# A nanobody against a bacterial response regulator

The starting design was a 126-residue nanobody set against a helix and a neighbouring strand of its target, a response regulator transcription factor from Bacteroidota.

Target sequence: MTAQPKTVWVLDDHFLIAEAIGKILTDEVDYQYQAGFTQSAPLLEALRLQGAPDYLLLDINLNGEDGIALCKQLKKNWPALHIIMLTGLSQPAIIKNSLKNGASGFLLKNMQHAELIECLKQVGDGETYLHAPIEKVLLESSIPGKSGRSDFLPKLSRREKEVLDLIVKEYTTQEIADALFLSVNTVETHRASLLTKLGARNIAGLVRITLEKGLLDK

Starting nanobody: QVQLQESGGGLVQAGGSLRLSCAASGNIFIIQEMGWYRQAPGKERELVASIRSGGSTNYADSVKGRFTISRDNAKNTVYLQMNSLKPEDTAVYYCAARVLTRLREPGVGIRLEEYWGQGTQVTVSS

All structures and outcomes here are model predictions, untested by experiment. Numbering runs sequentially along each chain, not by an antibody scheme.

The binder's CDR3 ran along the strand, with Gly107, Gly109, Ile110 and Leu112 making backbone hydrogen bonds to the target between Gln34 and Gln39. Binder Leu100 lay against target Gly22 and Tyr33, and Arg102 formed a salt bridge with target Glu19. In CDR1, Phe29 and Ile30 rested on the helix, while CDR2 residues Arg52, Ser53 and Gly54 hydrogen-bonded to its end.

Each trial made two replacements in the reference, the best binder so far.

## Trial 1

Per the model, Gln32 to Glu with Leu112 to Arg probably impaired recognition severely. Binder Gln32 had only grazed the target, whereas Leu112 had packed against target Gln32 and Gln34. The variant could not be placed reliably, leaving the cause unclear, and was dropped.

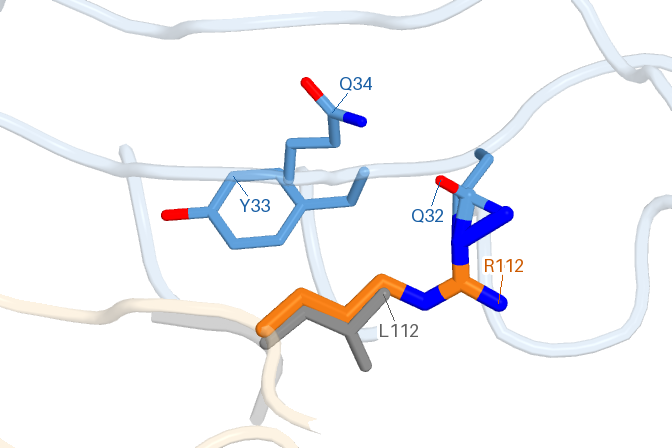
Leu112 to Arg by target Gln32, Tyr33 and Gln34, with the old side chain gray, the new one orange and target residues blue. The close-ups each come from a single predicted structure, whose polar contacts are dashed; only those that persist from model to model count as bonds in the text.

## Trial 2

Basically, Ser56 to Asp with Val108 to Ile pushed predicted binding sharply downward. Ser56 had lacked a steady contact, and Val108 had only brushed the target around Phe37. These slight contacts did not explain why no dependable binding mode emerged.

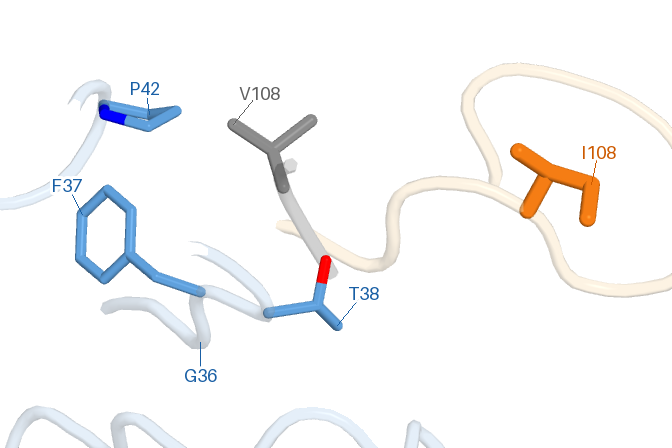
Val108 to Ile, overlaid on the earlier pose, near target Gly36, Phe37, Thr38 and Pro42.

## Trial 3

As a variant of the reference, Gly54 to Pro with Ile110 to Pro was a far weaker predicted binder. The original backbones had hydrogen-bonded to the target, Gly54 to Asp27 and Ile110 to Tyr33 and Gly36. Proline lacks an amide hydrogen and restricts the backbone, which may explain why no convincing complex formed.

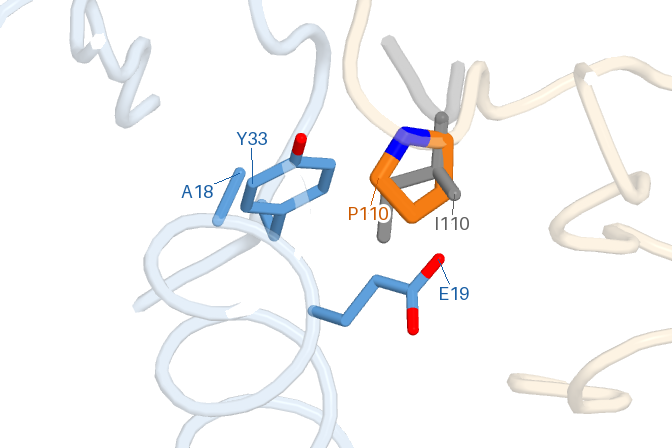
Ile110 to Pro, overlaid on the earlier pose, near target Ala18, Glu19 and Tyr33.

## Trial 4

Leu100 to Asn with Gly109 to Leu appeared to impair modelled binding. Leu109 kept its backbone bond and reached target Phe15, while Asn100 traded nonpolar packing for a hydrogen bond to the backbone of target Tyr33. CDR2 also lost its bonds to target Asp27. The losses perhaps outweighed the gains, and the starting design remained the reference.

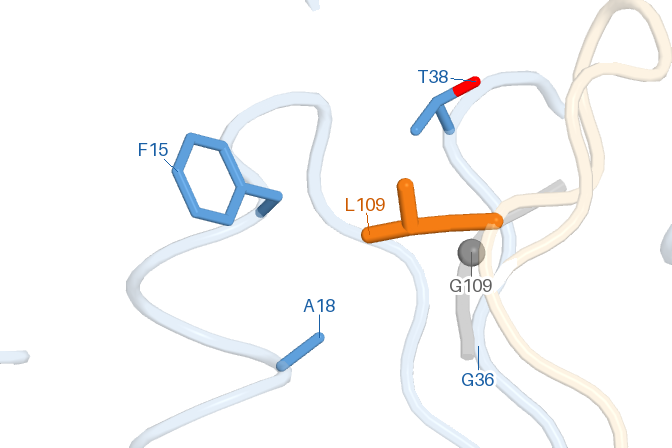
Gly109 to Leu among target Phe15, Ala18, Gly36 and Thr38.

## Trial 5

Given Phe29 to His and Arg52 to Tyr, the variant was expected to fall far short of the reference. Phe29 had covered target Glu19, and Arg52 had bonded to the backbone of target Thr26 and Glu28. The new placement was uncertain. Arginine suits the exposed carbonyls at a helix end, a role tyrosine might not fill.

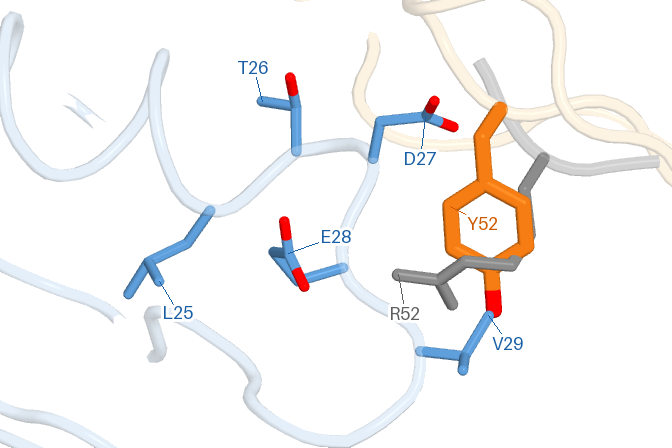
Arg52 to Tyr beside the target stretch from Leu25 to Val29.

## Trial 6

The variant with Ile30 to Thr and Arg52 to Met was predicted to bind much more weakly than the reference. It found no settled position. Threonine offered less nonpolar surface where Ile30 had met target Lys23 and Thr26, and methionine could not donate arginine's hydrogen bonds. Either loss could have mattered.

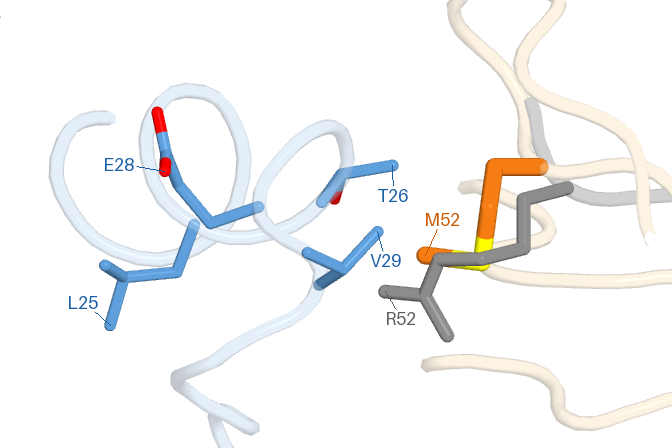
Arg52 to Met near target Leu25, Thr26, Glu28 and Val29.

## Trial 7

Per the model, Ile30 to Lys with Leu100 to Ser probably weakened recognition greatly. Both original side chains had packed against the helix, and no trustworthy complex remained without them. Lysine may have been repelled by target Lys23, and serine was perhaps too small to span target Gly22 and Tyr33.

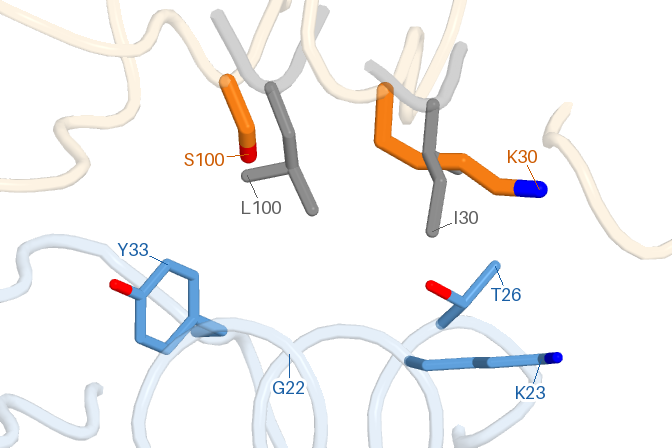
Leu100 to Ser and Ile30 to Lys by target Gly22, Lys23, Thr26 and Tyr33.

## Trial 8

Basically, Ile110 to Phe with Glu114 to Gln pushed predicted binding upward. Ile110 had lain against target Glu19 and Tyr33. The ring instead covered target Val10, Tyr33, Ala35 and Gly36, keeping the backbone bond to Gly36. Position 114 made no steady contact either way, so aromatic packing on this largely nonpolar patch was the likelier cause, though it was not isolated. This variant became the reference.

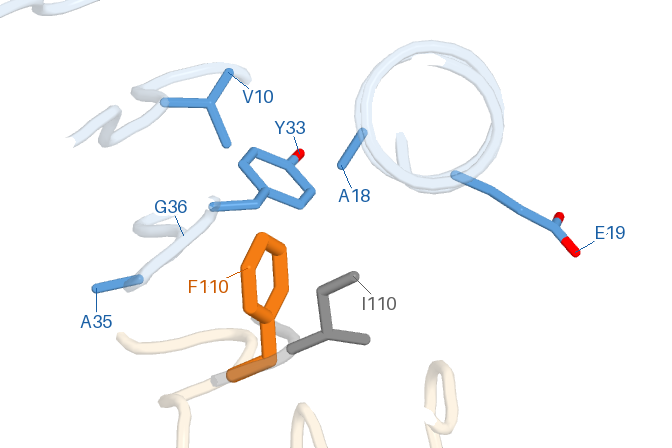
Ile110 to Phe among target Val10, Glu19, Tyr33, Ala35 and Gly36.

## Trial 9

As a variant of the reference, Arg98 to Asp with Leu112 to Glu was a much weaker computed binder. Arg98 had skimmed target Gln32, and Leu112 had rested on target Gln32 and Gln34. No reliable arrangement emerged, possibly because added negative charge suited this rather acidic target face poorly.

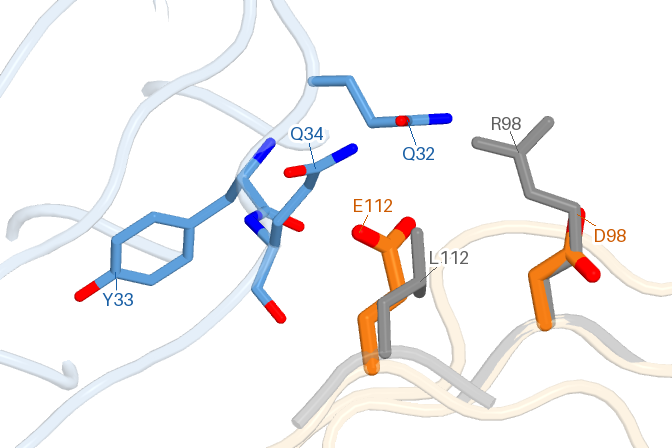
Leu112 to Glu and Arg98 to Asp, overlaid on the earlier pose, by target Gln32, Tyr33 and Gln34.

## Trial 10

Arg102 to Pro with Pro106 to Ile appeared to impair modelled binding severely. Position 102 lost the packing it had in the reference against target Phe15, Ile106 only grazed target Gln39 and Pro42, and binder Leu100 left target Gln34. Relocating a proline may also have changed the loop's preferred shape.

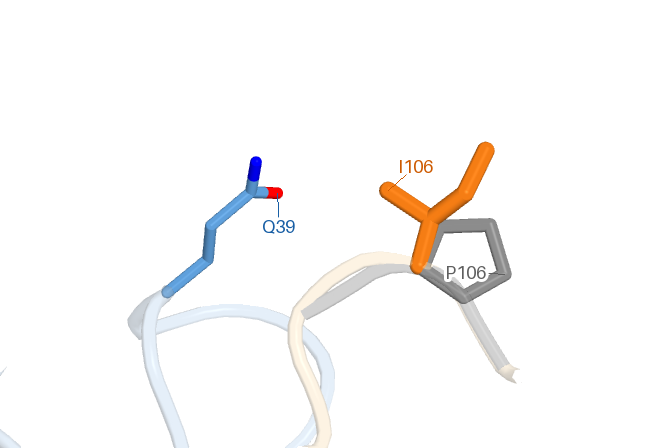
Pro106 to Ile near target Gln39.

## Trial 11

Given Gly109 to Ile and Leu112 to Arg, the variant was expected to surpass the reference in binding. Ile109 retained its backbone bond and added packing against target Phe15, Gly36, Phe37 and Thr38. Arg112 preserved leucine's contacts, so the gain plausibly came from filling space at 109. Both replacements were carried forward.

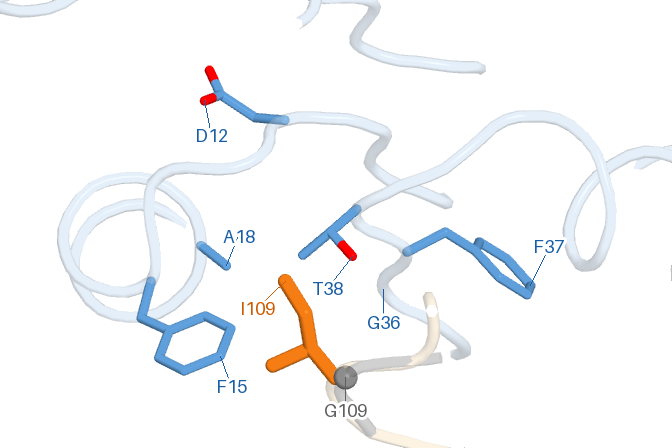
Gly109 to Ile among target Phe15, Gly36, Phe37 and Thr38.

## Trial 12

The variant with Phe110 to Asn and Arg111 to Leu was predicted to bind far more weakly than the reference. Asn110 hydrogen-bonded to target Glu19 and Tyr33, but its packing shrank to Tyr33 alone. Leu111 firmed up a slight contact with target Ala35. These gains apparently could not replace the ring's broad coverage.

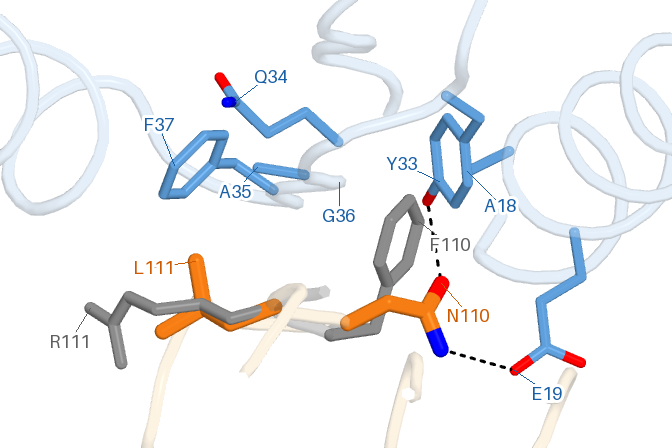
Phe110 to Asn and Arg111 to Leu by target Glu19, Tyr33 and Ala35.

## Trial 13

Per the model, Ile30 to Leu with Phe110 to Tyr probably damaged recognition badly. Ile30 had been touching target Glu19 and Gly22, and Phe110 the patch around target Val10. The variant had no dependable placement. A buried hydroxyl or altered branching may have been costly, although both replacements looked conservative.

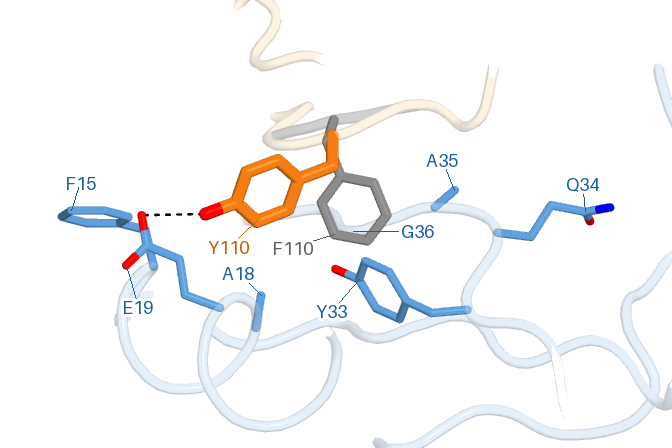
Phe110 to Tyr among target Phe15, Ala18, Glu19 and Tyr33.

## Trial 14

Basically, Gly107 to Asn with Ile109 to Val drove predicted binding steeply downward. Gly107 had bonded to the backbone of target Thr38 and Gln39, perhaps in a geometry easiest for glycine. Valine offered less bulk toward target Phe15. Without a credible new complex, both explanations remained tentative.

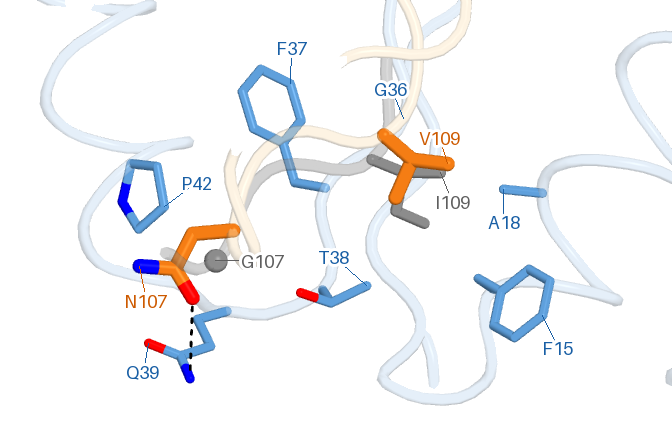
Ile109 to Val and Gly107 to Asn near target Phe15, Thr38 and Gln39.

## Trial 15

As a variant of the reference, Gln32 to Glu with Arg98 to Asn was a stronger predicted binder. Glu32 settled against target Thr26, which glutamine had only brushed, while position 98 had no steady contact before or after. Binder Phe29, Ile30 and Arg52 gained packing on target Phe15, Thr26 and Val29 respectively, though Ile30 left target Glu19. This variant became the reference. It contained both replacements from trial 1, suggesting that their effect depended on the surrounding sequence.

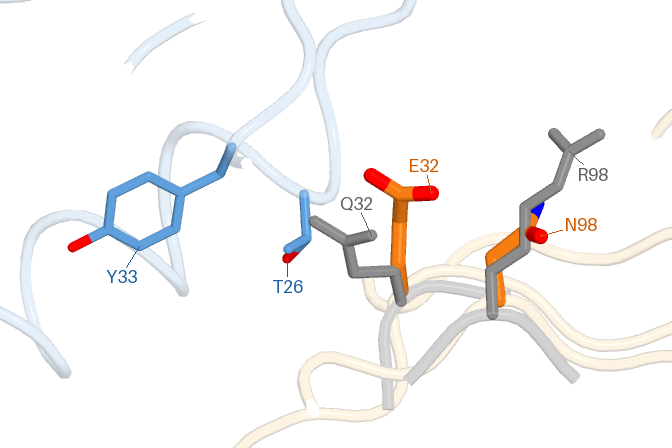
Gln32 to Glu and Arg98 to Asn with target Thr26 and Tyr33.

## Trial 16

Arg52 to Met with Gly54 to Arg appeared to impair computed binding. Arg54 kept its backbone bond to target Asp27 and added packing and a salt bridge there. Met52, however, lost the bond to target Thr26 and the packing on target Val29. The new ion pair seemingly did not compensate.

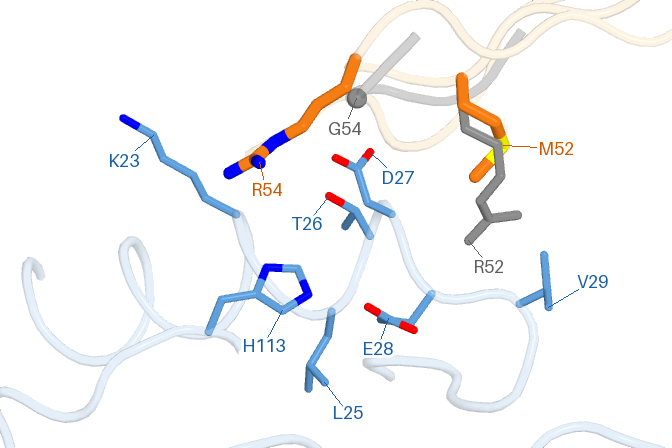
Arg52 to Met and Gly54 to Arg by target Thr26, Asp27 and Val29.

## Trial 17

Given Pro106 to Leu and Gly107 to Ser, the variant was expected to fall far below the reference in binding. Pro106 had scarcely met target Pro42, but may have shaped the turn that let Gly107 bond to target Thr38 and Gln39. The variant could not be positioned with confidence.

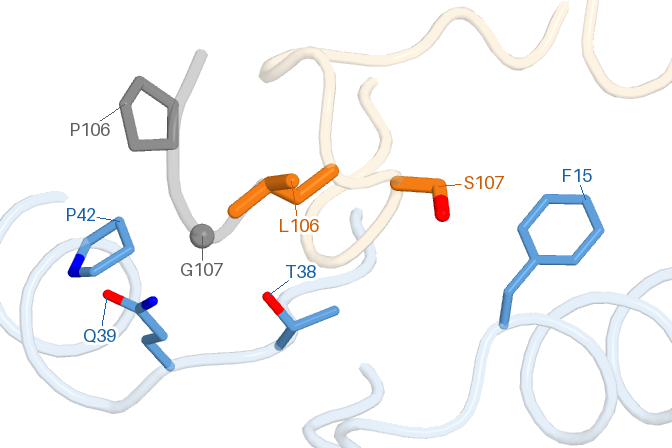
Gly107 to Ser and Pro106 to Leu, overlaid on the earlier pose, near target Thr38, Gln39 and Pro42.

## The final design and what the target wants

The best design came from trial 15 and carried Glu32, Asn98, Ile109, Phe110, Arg112 and Gln114. It was predicted to bind far better than the start, with a confidently modelled interface.

Final nanobody: QVQLQESGGGLVQAGGSLRLSCAASGNIFIIEEMGWYRQAPGKERELVASIRSGGSTNYADSVKGRFTISRDNAKNTVYLQMNSLKPEDTAVYYCAANVLTRLREPGVIFRREQYWGQGTQVTVSS

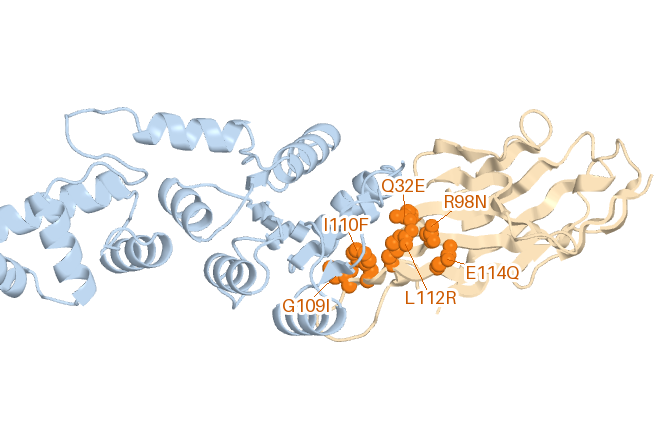
The final complex, with the target pale blue, the binder pale orange and the changed side chains as orange spheres.

The predictions favored a CDR3 whose backbone paired with target Gln34, Gly36, Thr38 and Gln39, with nonpolar bulk alongside: isoleucine at binder position 109 against target Phe15, and phenylalanine at 110 against target Tyr33 and Ala35. Binder position 112 accommodated leucine or arginine. Along the helix, they favored hydrophobic binder residues at 29, 30 and 100, Glu32 together with Asn98, and Arg52 donating a hydrogen bond at the helix end.

They disfavored variants that lost binder Arg52 or Gly107, put polar groups at 30, 100 or 110, or introduced proline into the contact loops. Because replacements always came in pairs, these preferences for individual positions remained inferences.